# A nanobody against a Bacillota nucleotidyltransferase domain protein

The starting nanobody had no well-defined way of sitting on its target, a nucleotidyltransferase domain-containing protein from Bacillota. All structures and binding outcomes here were computed, and none was measured experimentally.

Target: MPEASSDSRKNNSKARNTDLGEPISSLVHILSQVSEIERVILFGSRARGDHEERSDIDLAVDAPNMEIAKWDETCLLMAENSKTLLAIDLIWLQRAPNRLVQRIQSEGVIVFERENQSIH

Starting nanobody: EVQLVESGGGLVQPGGSLRLSCAASDYTFSELIMGWYRQAPGKGREFVAAIYRSGGAYYADSVKGRFTISRDNSKNTVYLQMNSLRAEDTAVYYCAAVRSPRVGRLYWGQGTQVTVSS

Backbone model:
Amino acid sequence: MPEASSDSRKNNSKARNTDLGEPISSLVHILSQVSEIERVILFGSRARGDHEERSDIDLAVDAPNMEIAKWDETCLLMAENSKTLLAIDLIWLQRAPNRLVQRIQSEGVIVFERENQSIH
Amino acid sequence: EVQLVESGGGLVQPGGSLRLSCAASDYTFSELIMGWYRQAPGKGREFVAAIYRSGGAYYADSVKGRFTISRDNSKNTVYLQMNSLRAEDTAVYYCAAVRSPRVGRLYWGQGTQVTVSS
């Protein structure tokens, strides 16, 4: 891993609104409206900071109580309301392969977390 | 890549029916969420109907009871049966697909024109 001084400068304070920017802020807002979603995690090149302007947007969704039909509805909701031409990889954390989950956990940045996660 | 090709559009009188088809070229068709959108002249593209991988269907309020979406996974095809057509249904109709869980990107067809005119 890189030196701690450079890594500490890139922590959660780097997820401030200007770093997210559009279109990511709008996509996160859409996802935040789905009550079953507990967290949204940005991963991939944009979370690592080595992305290019045309890079995919990689978002993982932590929704342990979501049904498969609701996941399909969520995917459609994102596609309907997205205003970006960028490819969006939308990953349901609870159904992702273990290796992908580990990668998301190691490099991901939480960009939304529901404060009151009383479950149903 | 998913490629989508619509067909079945045309000119129809009010109260008439049309059936749109959308052929997809992806071997994982059964894993796609399929839908129809439309765009009238001078307006934004609006949602019409979707069919989930589970087989459930979802409709815009403006078309409920008149339109039926269905899919045939053996033919990699989604259909939109449009009944009781009205002038306000005139639009270019686009087939759309969403891959999941790895790909949330919406894929679009090139569109097919539906014109409802007396």

Numbering runs sequentially along each chain, without an antibody scheme. Each candidate added mutations to the template, the best design so far, and was compared with it.

## The CDR loops

The first candidate, Ile33His+Pro101His, was predicted to bind worse. With histidines in both CDR1 and CDR3 the nanobody still had no settled position, so there were no contacts to explain the drop.

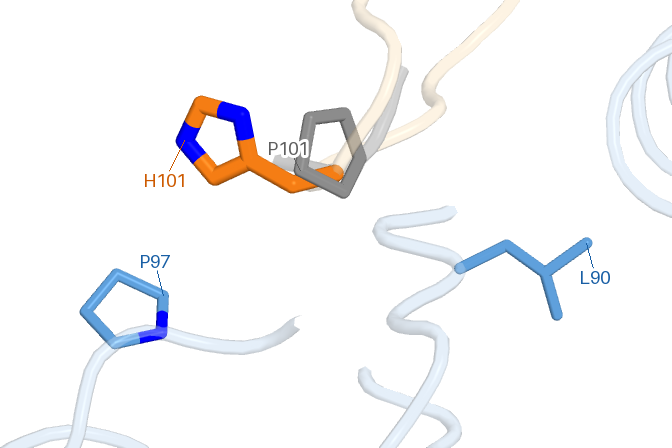
Pro101His near target Leu90 and Pro97, with the old side chain in gray, the new one in orange and target residues in blue. These views use one predicted model apiece and draw its polar contacts as dashes; the text follows the consensus of the predictions, so the two can differ.

Pro101Gly was expected to help, and became the template. The nanobody now docked, with Gly101 making a backbone-to-backbone hydrogen bond to Leu90 on a target strand. Glycine has the amide hydrogen that proline lacks and far more freedom to bend, either of which could have let CDR3 pair with the strand.

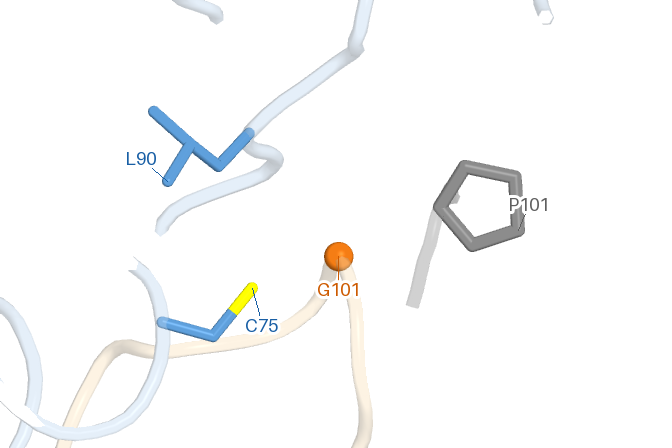
Pro101Gly beside target Cys75 and Leu90.

Tyr52His+Val103Trp was predicted to bind far worse, and the docking dissolved. In CDR2, Tyr52 had rested on the target helix at Ala69, Asp72 and Glu73. In CDR3, Val103 had nestled among target Cys75, Met78, Ile88 and Leu90, its backbone hydrogen-bonded to that of Ile88. Tryptophan may have overfilled this hydrophobic site, but the two mutations could not be separated.

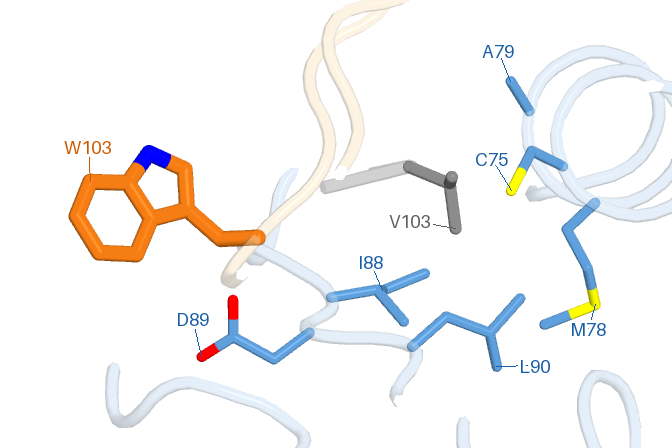
Val103Trp laid onto the template's pose, among target Cys75, Met78, Ile88 and Leu90.

Leu106Met left predicted binding about the same and was not kept. At this CDR3 position methionine leaned on target Ala79 as leucine had, one medium-sized hydrophobic side chain standing in for another.

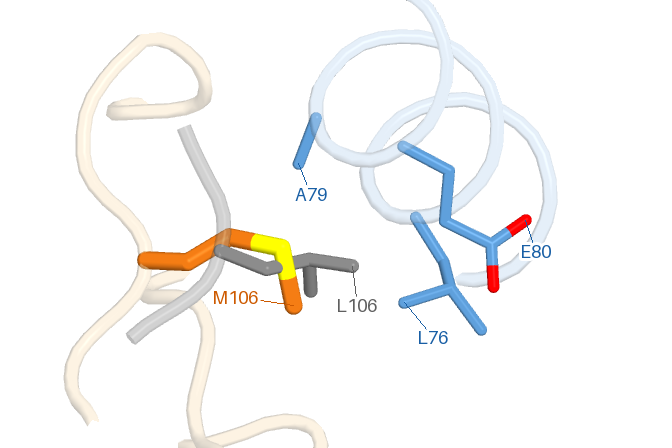
Leu106Met near target Leu76, Ala79 and Glu80.

Val98Thr+Gly101Ala, both in CDR3, was expected to hurt badly. No reliable pose remained to support Val98's former packing on target Leu76 and Ala79, or Gly101's bond to Leu90. Threonine's hydroxyl may have suited that nonpolar patch poorly, or alanine's methyl may have crowded the loop.

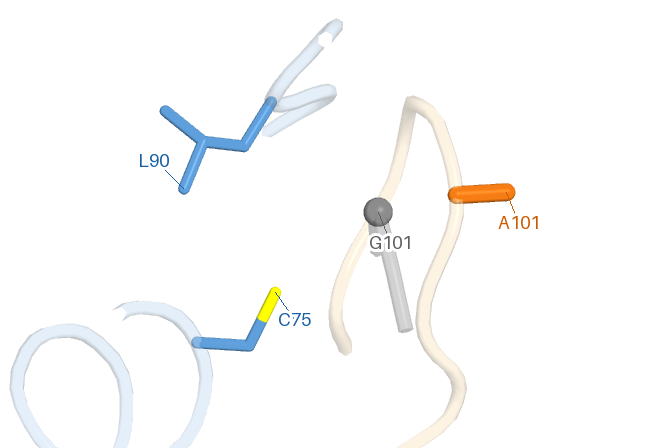
Gly101Ala laid onto the template's pose, beside target Cys75 and Leu90.

Predicted binding was also far worse with Tyr52His+Leu106His. The nanobody lost its defined position, and with it the contacts of Tyr52 along the target helix and of Leu106 on Ala79. Both candidates carrying His52 had now fared badly, although each had a second mutation that could have been responsible.

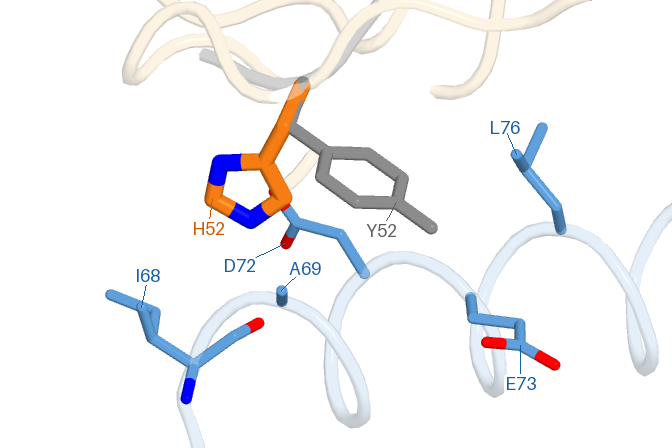
Tyr52His laid onto the template's pose, near target Ala69, Asp72 and Glu73.

## CDR3 along the target strand

Arg102His made no real difference to predicted binding, so the template stayed. Arginine had formed salt bridges with target Asp56 and Asp89, whereas histidine hydrogen-bonded to Asp89 alone. Apparently a shorter polar partner served as well as the full positive charge.

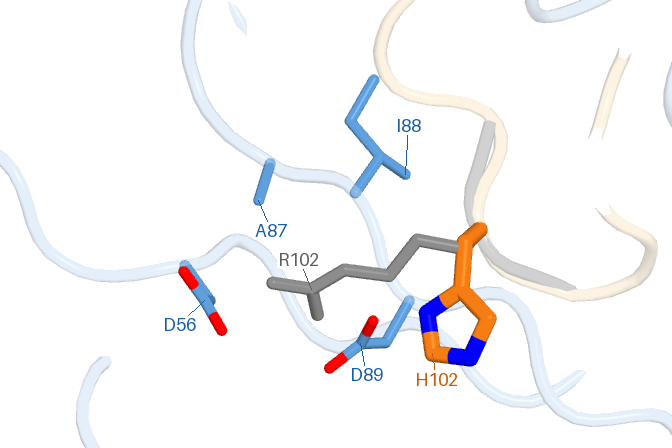
Arg102His near target Asp56 and Asp89.

Gly101Pro+Leu106Tyr was predicted to bind much worse. The pose became uncertain, leaving neither the backbone bond to target Leu90 nor the packing on Ala79. Proline's return was the likely cause, since the starting design had not docked either, though the bulky tyrosine may have contributed.

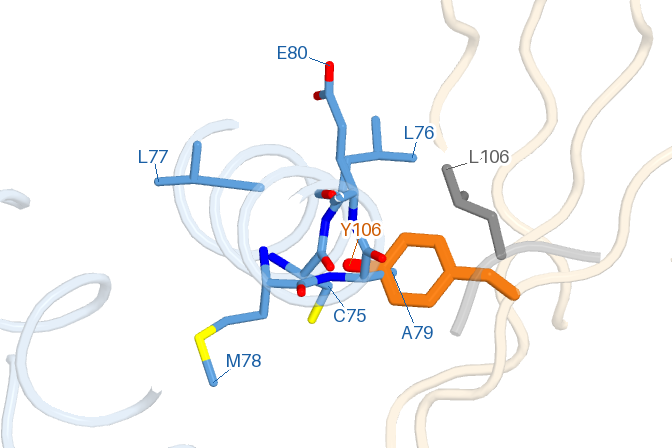
Leu106Tyr laid onto the template's pose, beside the target stretch from Cys75 to Glu80.

Gly101Ile, on its own, was expected to hurt. The pairing with target Leu90 disappeared along with any dependable pose. Isoleucine has an amide hydrogen, so that feature was evidently insufficient, and glycine's small size or flexibility probably mattered.

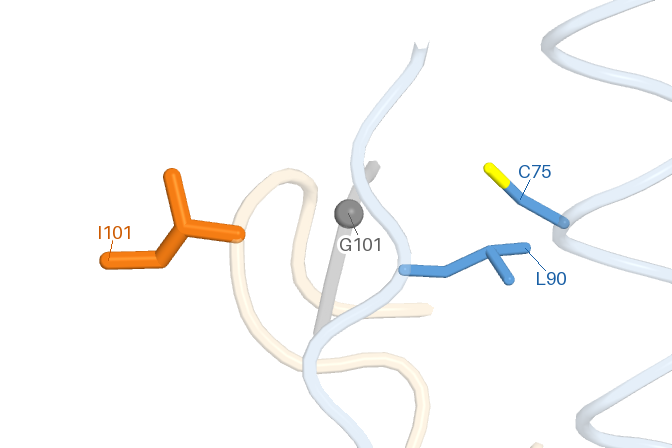
Gly101Ile beside target Cys75 and Leu90.

## CDR2, CDR3 and the target helix

Ser54Asp, in CDR2, was predicted to bind better and was carried forward. Serine had made no consistent contact, and aspartate just grazed target Ala69. So light a touch did not readily explain the gain.

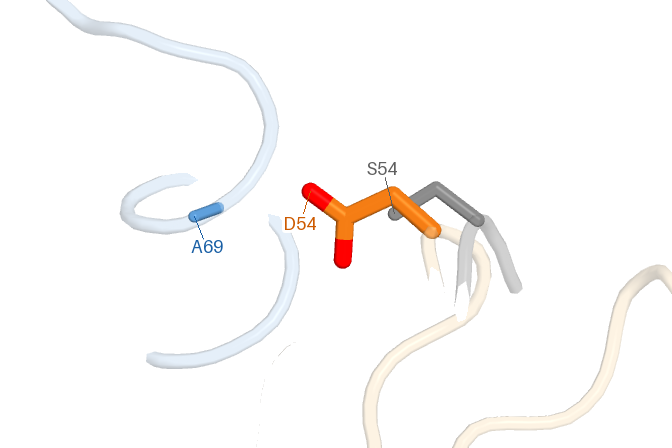
Ser54Asp next to target Ala69.

Tyr58Ser+Leu106Met was expected to help, and both mutations entered the template. Position 58 in CDR2 made no lasting contact before or after, while Met106 reached target Glu80 as well as Ala79. Elsewhere, the nanobody's Ser100 gained a hydrogen bond to target Asp72, and its Val98 left target Leu76, suggesting a small shift in seating. Leu106Met had been neutral on an earlier template, but Tyr58Ser was never tried alone, so the credit belonged to the pair.

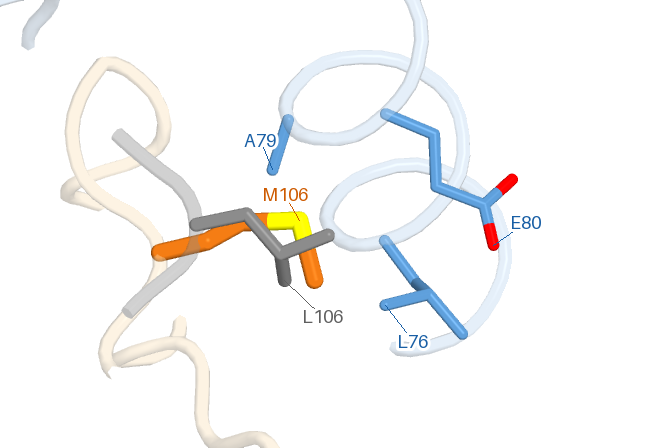
Leu106Met with target Leu76, Ala79 and Glu80.

With Tyr52Asp, the nanobody was predicted to bind far worse. Tyrosine had lain against target Asp72 and Glu73, and without it no clear pose emerged. Aspartate removed the broad ring and brought a negative charge toward two acidic residues, probably costing both packing and electrostatics.

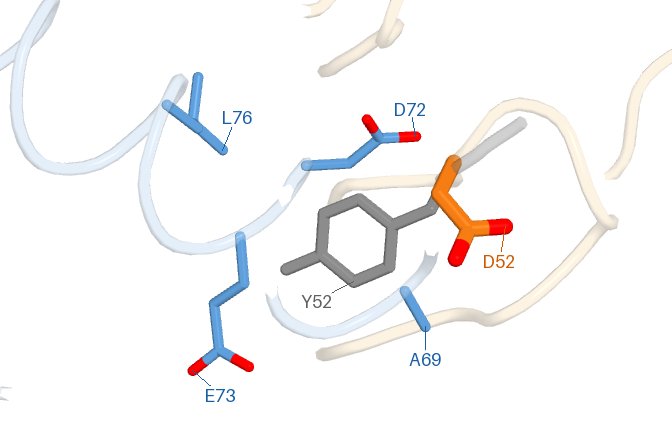
Tyr52Asp laid onto the template's pose, near target Ala69, Asp72, Glu73 and Leu76.

Val98Asp was expected to do severe harm. Valine had sat against target Ala79, and the mutant no longer docked convincingly. A carboxylate pressed onto a nonpolar surface would have to shed water with nothing in return, a plausible reason for the loss.

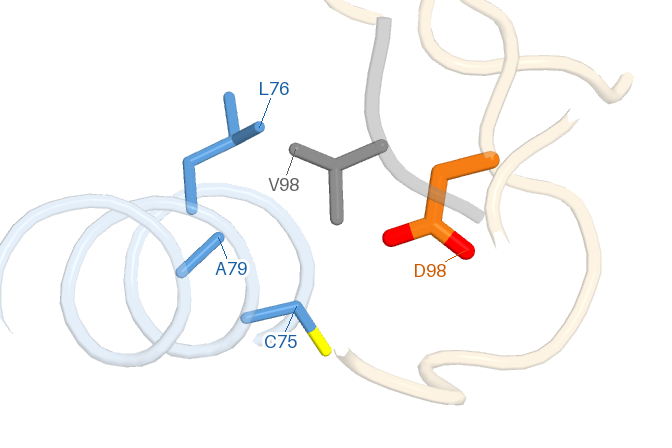
Val98Asp near target Cys75, Leu76 and Ala79.

Gly56Ser+Arg102His was predicted to bind better and became the template. In CDR2, Ser56 brushed target Ala69, where glycine had made no regular contact. His102 again traded arginine's salt bridges with target Asp56 and Asp89 for a hydrogen bond to Asp89. That swap had been neutral earlier, hinting at a role for the serine, but the contacts did not settle the matter.

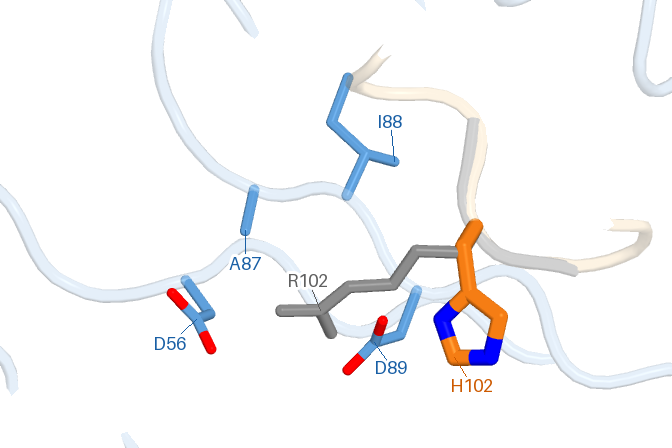
Arg102His with target Asp56 and Asp89.

Arg53Gln, in CDR2, was expected to hurt greatly. Arginine had held target Asp72 through a salt bridge, close packing and a hydrogen bond involving the backbone, whereas glutamine kept no stable contact. Unlike at position 102, arginine's charge and reach seemed to be needed here.

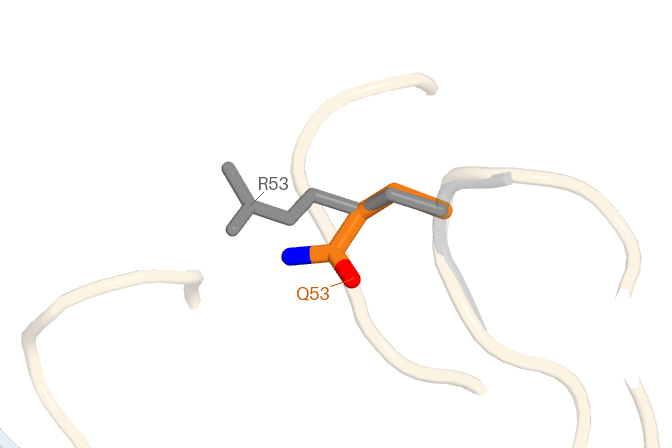
Arg53Gln, with the old nanobody laid onto the new pose and no target residue close enough to be drawn.

Ser100Lys was predicted to bind far worse. This CDR3 serine had hydrogen-bonded to target Trp71 and Asp72, but lysine found no persistent partner. The nanobody's Val98 also regained target Leu76, while its Val103 lost target Ala79. Although its charge complemented Asp72, lysine was probably too long for the space and displaced the loop.

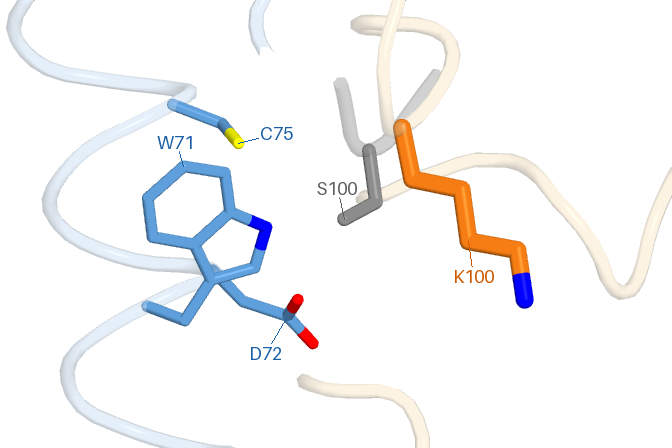
Ser100Lys near target Trp71, Asp72 and Cys75.

Tyr52Phe left predicted binding essentially unchanged and was not adopted. Phenylalanine still lay on target Asp72 and Glu73, and also touched Ala69. The ring therefore appeared to do the work, with the hydroxyl dispensable.

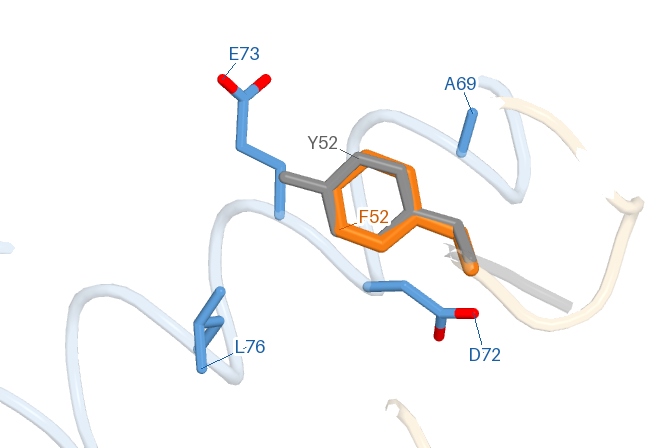
Tyr52Phe against target Ala69, Asp72, Glu73 and Leu76.

## The whole interface

The best design carried Ser54Asp+Gly56Ser+Tyr58Ser+Pro101Gly+Arg102His+Leu106Met. It had a confidently modelled interface and was predicted to bind far better than the starting nanobody.

Final nanobody: EVQLVESGGGLVQPGGSLRLSCAASDYTFSELIMGWYRQAPGKGREFVAAIYRDGSASYADSVKGRFTISRDNSKNTVYLQMNSLRAEDTAVYYCAAVRSGHVGRMYWGQGTQVTVSS

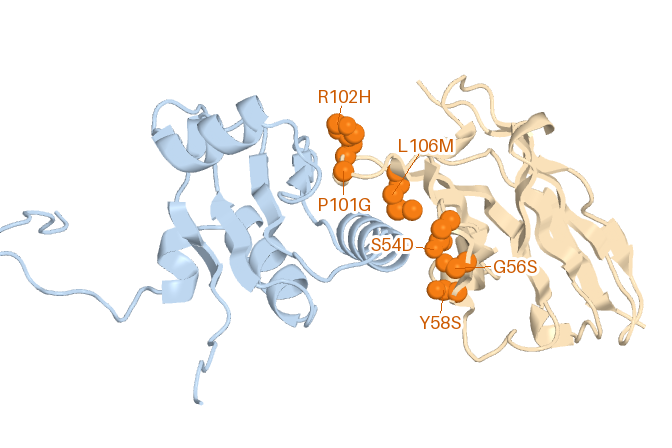
The final complex, with the target in pale blue, the nanobody in pale orange and the side chains that differ from the start as orange spheres.

The predictions favored a binder that covered the target helix from Ala69 to Glu80 while pairing its CDR3 backbone with the strand from Ile88 to Leu90. Along that strand they favored glycine at nanobody position 101, and histidine or arginine at 102 to meet target Asp89. Val103 occupied the hydrophobic site between helix and strand.

On the helix, target Asp72 was the hub. The predictions favored the nanobody's Arg53 for a salt bridge to it, a small hydrogen-bonding serine at 100, and a tyrosine or phenylalanine ring at 52. Around target Ala79 they favored nonpolar side chains, with valine at 98 and leucine or methionine at 106. The nanobody's Asp54 met target Ala69 at the rim. Its Ile33 packed on target Asp72 and its framework Tyr37 hydrogen-bonded to target Glu80, though neither was tested alone.

The changes to avoid, by these predictions, were proline or isoleucine at 101, aspartate at 52 or 98, lysine at 100, and glutamine at 53. Histidine at 33, 52, 101 or 106, threonine at 98, alanine at 101, tryptophan at 103 and tyrosine at 106 appeared only in unfavorable pairs, so they remained suspect without being individually ruled out.